Q: How can a nanobody cover a largely helical surface where exposed methionines and a tyrosine lie beside charged side chains? The target is a bacterial protein-N(pi)-phosphohistidine--D-fructose phosphotransferase, or one domain of it.

Target: MKIVAVTACPTGIAHTYMAADVLTKTAHQLGIQIQVETQGAMGIENLLTPQDIARADIVLIASDIEVEQRGRFTGSKIHCVTIEEVLINPTAVIQRCQEL

Starting nanobody: EVQLVESGGGLVQPGGSLRLSCAASGRTFSINIMAWYRQAPGKGRELVAGITPLGIEFKADSVKGRFTISRDNAKNTLYLQMNSLRPEDTAVYYCVAYELYDSEDEDKSGATKEYWGQGTLVTVSS

Predicted structure:
């Protein structure tokens, strides 16, 4: 299974990057391939390409705000969560992606 | 509890280089997001660069290509290599560690605790 994810948070610089780190670590522990784009105070980093999105089984939007360039995900299977949900229980977030 | 001590600041000419170090005490260094902030005279604090435990880096556009952030988990030390320094880089530089609050405190669950060093002054002037 391959997940592509976007993390974004308007209020805390660290939350965006912590969520990315936690999702990456948790997916690896579960044997799941993941790529994480961050949309933080420093702009968009690790931008997901159209090829990355097309190859993914699901798009995980972990954000407290509307993510930039959301139109890229039209037609994809999307799971939306808050940053706090990722930080509190990243395993449940990833497992839910597997069930959808 | 984390204590952070910055060093390596000083006076340097434009185009010069400095390497800042941040020594951390406490067992949480290896699991923390570490960052450098700076505050120029009369301005607010701004994020310069950060690095996650897994090595995900983030930098301000103004320092991309000039500054390199790194961490040495064995030495509990965060570094900022500053090259091609400019007068606008003059600031007090702060080392910052980000930590999630313990789940025992449900009112703060998912929140981030910040630890700040005292800062080291970098002056870029002819």
């Amino acid at each position: 299974m391959k997940i592509v994810a976007v993390t974004a948070c308007p209020t805390g610089i660290a939350h965006t990057y912590m969520a990315a780190d936690v999702l990456t670590k948790t997916a690896h522990q579960l044997g799941i391939q993941i790529q994480v784009e961050t949309q933080g105070a420093m702009g968009i980093e690790n931008l997901l390409t159209p090829q990355d999105i097309a190859r993914a089984d699901i798009v995980l939007i972990a954000s407290d705000i509307e993510v930039e360039q959301r139109g890229r995900f039209t037609g994809s299977k999307i799971h939306c969560v808050t940053i706090e949900e990722v930080l509190i229980n990243p395993t449940a977030v990833i497992q839910r992606c597997q069930e959808l | 509890e984390v204590q952070l001590v910055e060093s390596g600041g000083g006076l340097v000419q434009p185009g010069g280089s400095l390497r800042l170090s941040c020594a951390a005490s406490g067992r949480t260094f290896s699991i923390n997001i570490m960052a450098w902030y700076r505050q120029a005279p009369g301005k607010g604090r701004e994020l310069v660069a950060g690095i996650t435990p897994l090595g995900i880096e983030f930098k301000a556009d103004s320092v991309k290509g000039r500054f390199t952030i790194s961490r040495d988990n064995a030495k509990n030390t965060l570094y900022l290599q500053m090259n091609s320094l400019r007068p606008e880089d003059t600031a007090v530089y702060y080392c910052v560690a980000y930590e999630l609050y313990d789940s025992e405190d449900e009112d703060k669950s998912g929140a981030t605790k910040e630890y700040w060093g005292q800062g080291t002054l970098v002056t870029v002037s002819s």

A: It has to bury nonpolar surface without stranding charges away from water. All structures and binding outcomes here are predictions from modelling, not measurements. Numbering runs sequentially along each chain, not by an antibody scheme. Each variant carries mutations in the binder and is compared with the reference, the best design so far.

Q: What does I56->W in CDR2 do?

A: It is predicted to strengthen binding greatly and becomes the reference. Isoleucine touches only target A20, whereas tryptophan also reaches Y17, D21, T24 and T38. Its broad ring probably fills the space between helix and strand.

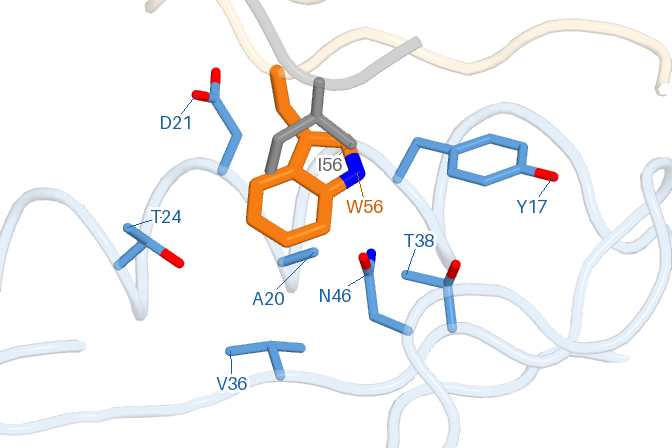
I56->W beside target Y17, A20, D21, T24 and T38, with the old side chain gray, the new one orange and target residues blue. Only one of the repeated predictions is pictured each time, with dashes for its possible hydrogen bonds; the description keeps to bonds found in a majority of the models.

Q: And D102->F in CDR3?

A: Predicted affinity is about the same, so the reference stays. Aspartate has no steady contact, and phenylalanine meets target L87 without evident benefit.

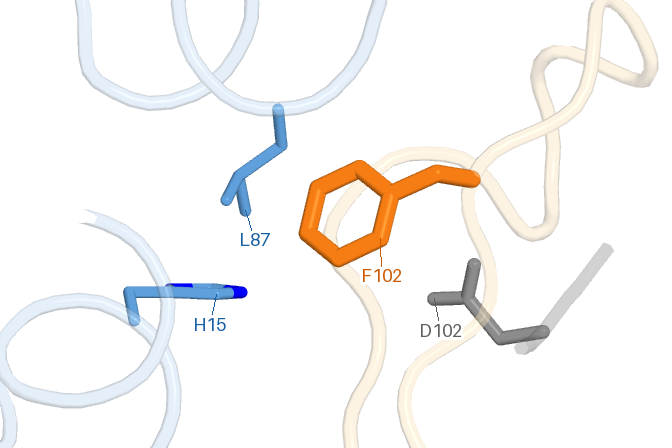
D102->F near target H15 and L87, with the old binder overlaid on the new pose.

Q: What about L54->N in CDR2?

A: This variant comes out ahead in the prediction and is the new reference. Asparagine keeps leucine's contacts with target D21 and K25, including the backbone hydrogen bond to D21, and adds a side-chain bond to D21. An amide likely suits these charged neighbours better than a hydrocarbon.

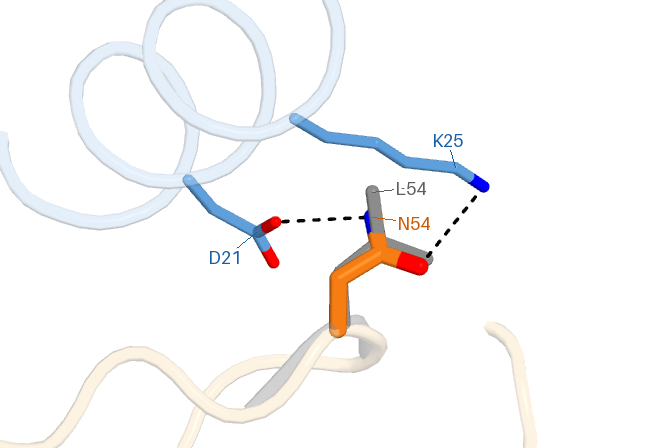
L54->N beside target D21 and K25.

Q: How do T52->H and W56->H in CDR2 fare with Y98->F in CDR3?

A: Predicted affinity is far lower, with no reliable pose. The mutations alter threonine's hydrogen-bonding group at target D21, tryptophan's wide surface and tyrosine's ring at target I13, so blame cannot be assigned to one.

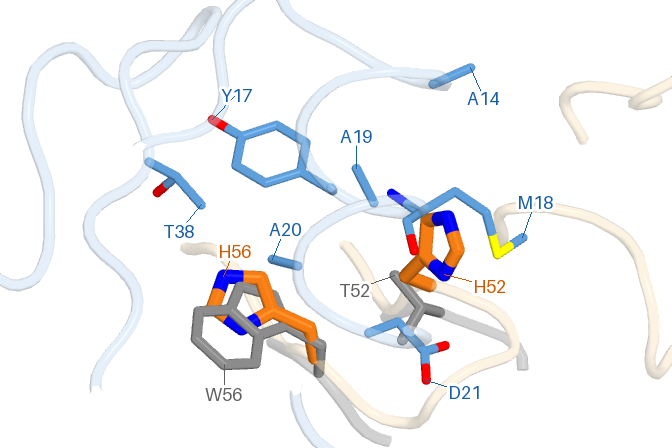
W56->H and T52->H overlaid on the earlier pose, near target Y17, M18 and D21.

Q: What happens with A111->D in CDR3?

A: It falls far behind in the prediction and cannot be placed with confidence. Alanine has no steady target contact, so the contacts do not explain this.

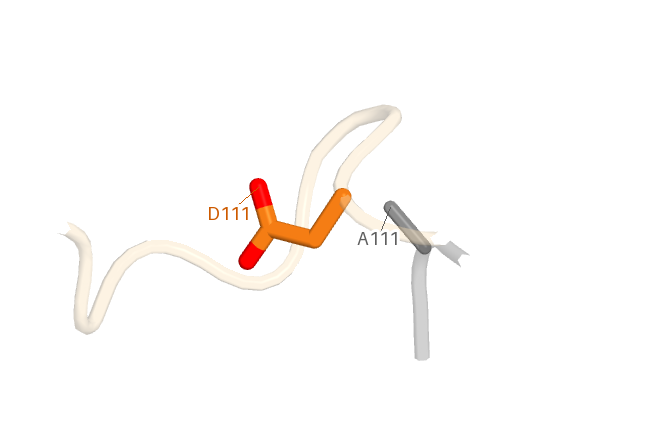
A111->D overlaid on the earlier pose, with no target residue close enough to draw.

Q: Suppose A111->D comes with its neighbour G110->T and with P53->Q in CDR2?

A: Predicted affinity is higher, and all three enter the reference. Binder T110 makes a backbone hydrogen bond to target H15, which glycine only grazes. Binder D111 brushes that histidine, and Q53 lies against target M18 as proline does. No mutation earns the credit alone, but the effect of aspartate evidently depends on context.

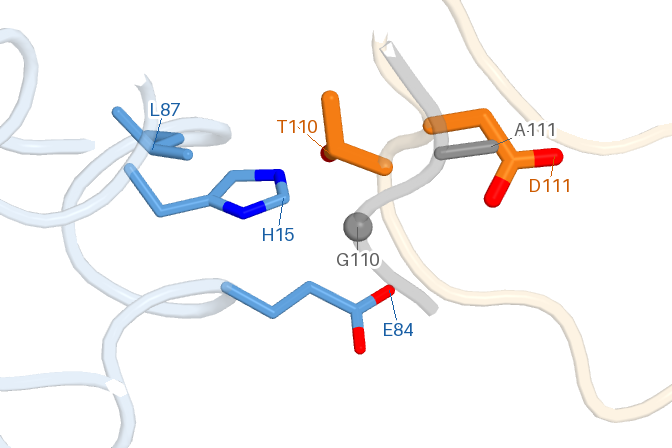
G110->T and A111->D near target H15, E84 and L87, with the old binder overlaid on the new pose.

Q: What does T52->D do?

A: It is predicted to weaken binding sharply, leaving the pose uncertain. Threonine sits against target Y17 and M18 and hydrogen-bonds to D21. A carboxylate here would probably repel that aspartate.

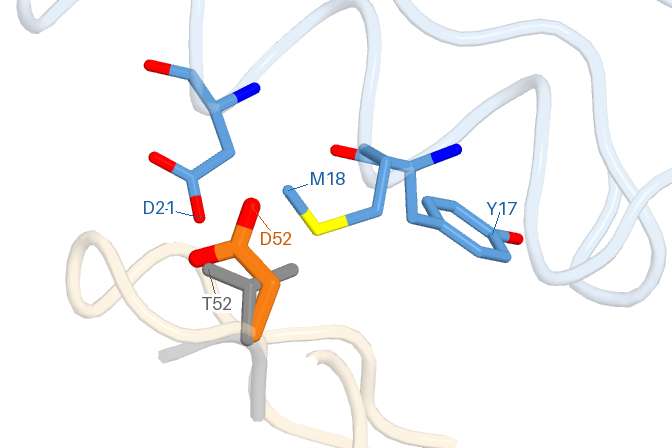
T52->D overlaid on the earlier pose, near target Y17, M18 and D21.

Q: And N54->L, W56->L and T110->L together?

A: They come out far behind in the prediction. Binder L54 loses the side-chain hydrogen bonds that asparagine now makes to target D21 and K25, and L56 only skims tryptophan's patch. Binder L110 trades the bond to target H15 for contact with L87 and I88. Any of these could contribute.

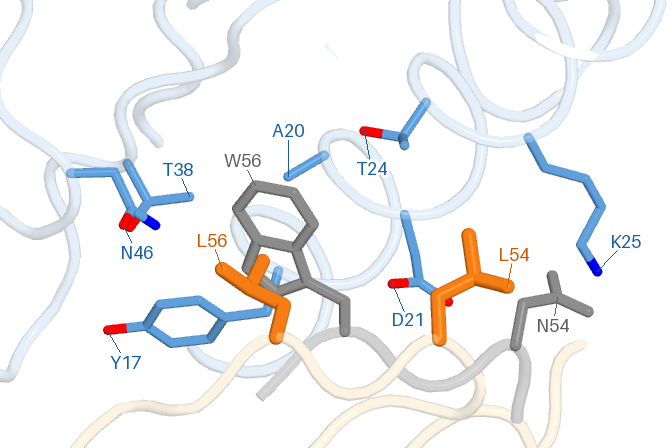
W56->L and N54->L near target Y17, A20, D21 and K25.

Q: How about I33->L in CDR1?

A: The prediction is essentially level, and the reference stands. Leucine keeps target M18 but loses A14, suggesting some latitude in nonpolar shape here.

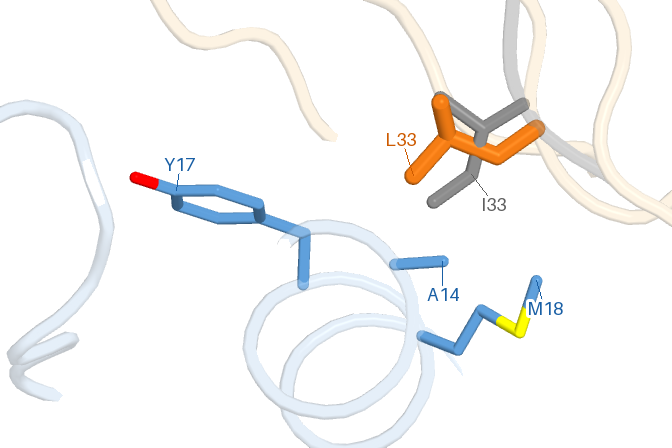
I33->L beside target A14, Y17 and M18.

Q: And Y98->I?

A: Predicted affinity hardly moves, so tyrosine stays. Isoleucine holds target I13 while giving up A14, so the aromatic ring seems dispensable.

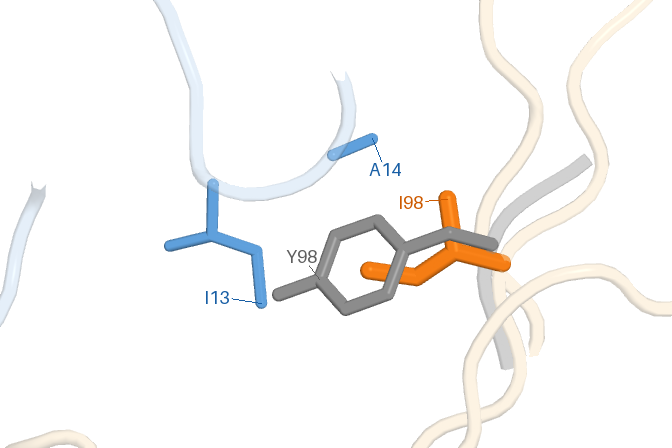
Y98->I beside target I13 and A14.

Q: What does W56->L do alone?

A: Predicted affinity is much lower. Tryptophan covers target Y17, A20, D21, T24, V36 and T38, while leucine only grazes Y17, A20 and D21. Being hydrophobic is apparently insufficient without the ring's reach.

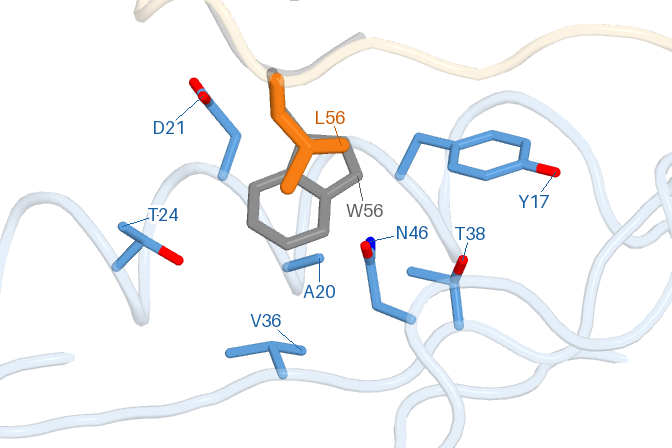
W56->L among target Y17, A20, D21, T24, V36 and T38.

Q: What of F58->Y in CDR2, with L100->H and K108->Q in CDR3?

A: The variant lands far behind in the prediction, without a dependable pose. In the reference, phenylalanine rests on target Y17 and M42, leucine meets H15 and M18, and lysine scarcely reaches E84. Added polarity at the nonpolar contacts may be costly, though no mutation is isolated.

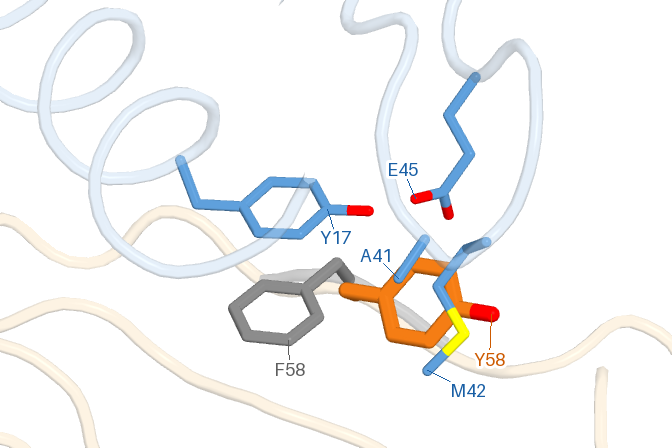
F58->Y overlaid on the earlier pose, near target Y17, M42 and E45.

Q: How does W56->L fare with K59->Y in CDR2 and T112->E in CDR3?

A: The combination is predicted to weaken binding greatly. Leucine retains only target A20 and D21, and tyrosine loses lysine's backbone hydrogen bond to target E45. Glutamate, replacing a marginal contact, hydrogen-bonds to target H15 and the backbone of I13 and A14, but that evidently fails to compensate.

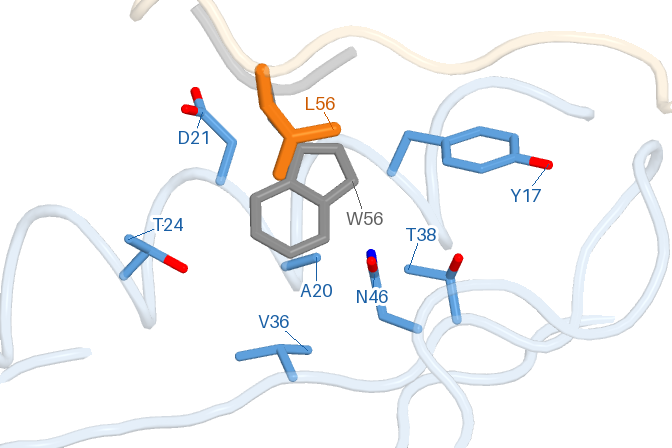
W56->L near target Y17, A20, D21 and T38.

Q: And Q53->D, W56->N and Y98->M?

A: Predicted affinity is far lower, and the pose is unresolved. The original residues touch target M18, the patch around A20, and I13 and A14, respectively. Losing tryptophan is a plausible cause, though the other mutations may contribute.

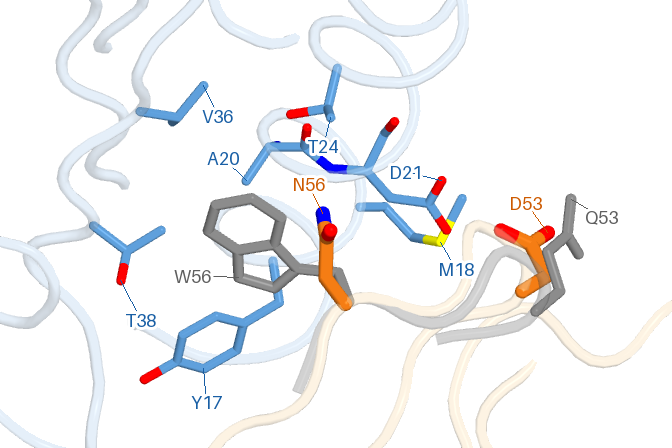
W56->N and Q53->D overlaid on the earlier pose, near target Y17, M18 and D21.

Q: What about N32->D and I33->L in CDR1, with N54->D?

A: This set comes out far behind in the prediction, with no trustworthy pose. Binder N32 touches target M18, while binder N54 bonds to target D21 and K25. Since I33->L alone is neutral, suspicion falls on the new negative charges, especially the one facing target D21.

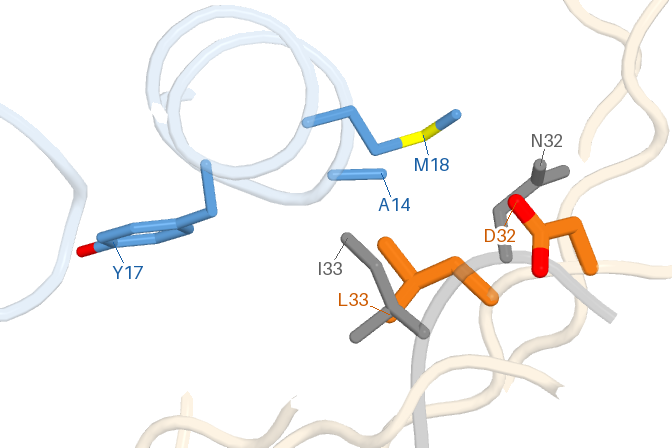
I33->L and N32->D near target A14, Y17 and M18.

Q: What if W56->L, Y98->I and T110->L are combined?

A: Predicted binding weakens greatly. Binder L56 holds only target A20, and binder I98 keeps target I13. Binder L110 exchanges target H15 for a backbone hydrogen bond to E84 and contact with L87 and I88. W56->L, very costly alone, could account for the result.

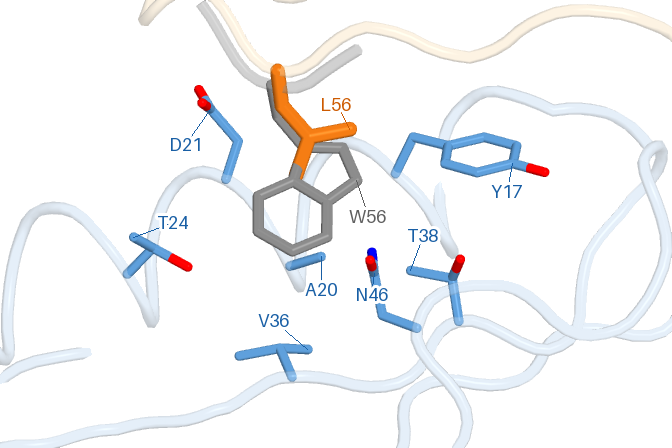
W56->L beside target A20, with Y17, D21 and T38 nearby.

Q: How do F58->L, K59->Y and T112->V fare?

A: They trail far behind in the prediction, and placement is uncertain. Phenylalanine's contact with target Y17 and M42 and lysine's backbone bond to target E45 are both at stake, while threonine has little contact to lose. The effects cannot be separated.

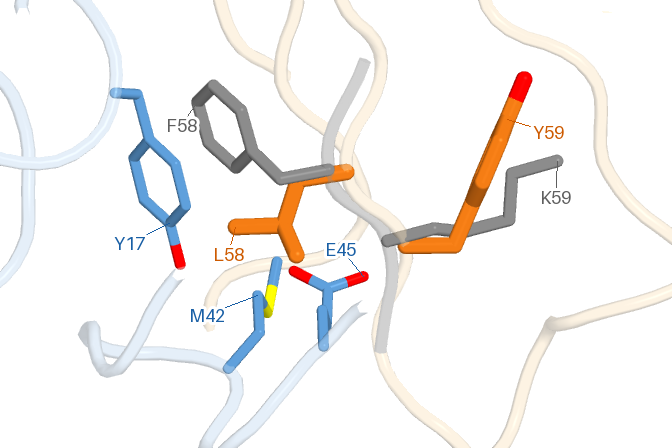
F58->L and K59->Y overlaid on the earlier pose, near target Y17, M42 and E45.

Q: And N32->H, T52->I and L100->V?

A: Predicted affinity is much lower, with no convincing pose. All three original residues touch target M18, and isoleucine lacks threonine's hydroxyl for bonding to target D21. Either disturbance might matter.

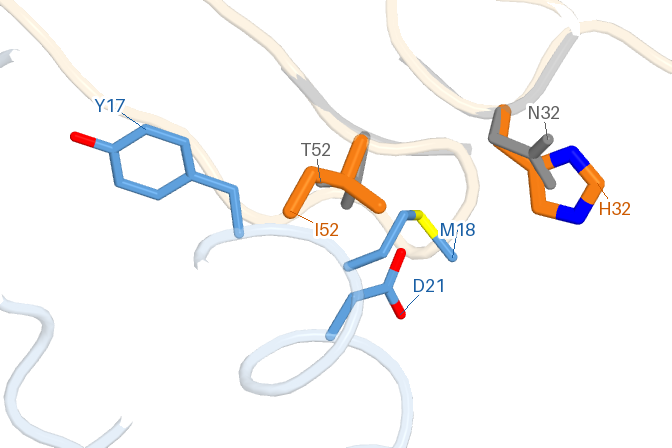
T52->I and N32->H overlaid on the earlier pose, near target Y17, M18 and D21.

Q: What does F58->I do alone?

A: It is predicted to weaken binding severely, and no reliable pose emerges. A branched aliphatic group probably cannot replace a flat ring against target Y17 and M42.

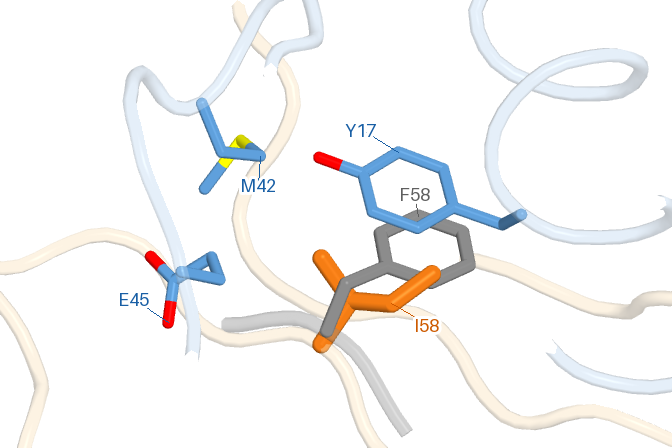
F58->I near target Y17, M42 and E45.

Q: Which design is best overall?

A: The one carrying P53->Q, L54->N, I56->W, G110->T and A111->D, whose predicted affinity is far higher than the starting nanobody's.

Final sequence: EVQLVESGGGLVQPGGSLRLSCAASGRTFSINIMAWYRQAPGKGRELVAGITQNGWEFKADSVKGRFTISRDNAKNTLYLQMNSLRPEDTAVYYCVAYELYDSEDEDKSTDTKEYWGQGTLVTVSS

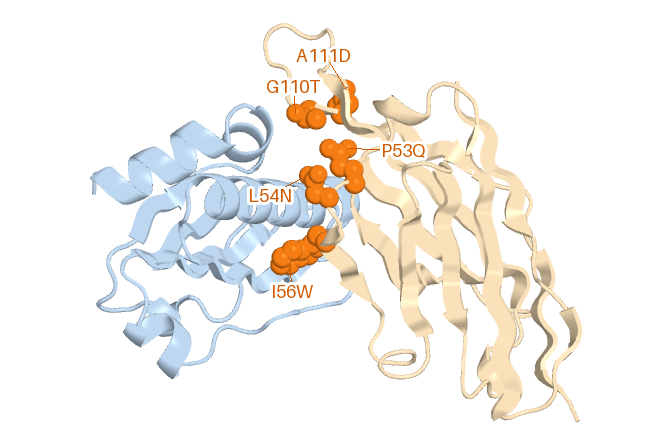
The whole final complex, target pale blue and binder pale orange, with side chains that differ from the start as orange spheres.

Q: What does this target want from a binder?

A: The predictions favor an interface built on CDR2. Binder W56 supplies a large ring spanning the target's helix and strand, and binder F58 lays another against target Y17 and M42. Neutral hydrogen-bonding side chains, binder T52 and N54, meet target D21, with the asparagine also reaching K25.

Around that core, binder I33, Y98 and L100 offer nonpolar surface to target I13, A14, H15 and M18, with some freedom of shape at 33 and 98. Binder T110 bonds through its backbone to target H15, and framework K64 forms a salt bridge with target E45, though neither contribution is isolated.

The predictions argue against shrinking binder W56, making F58 aliphatic, or placing an acid opposite target D21. Extra contact at the rim, around target L87, brings no evident predicted gain.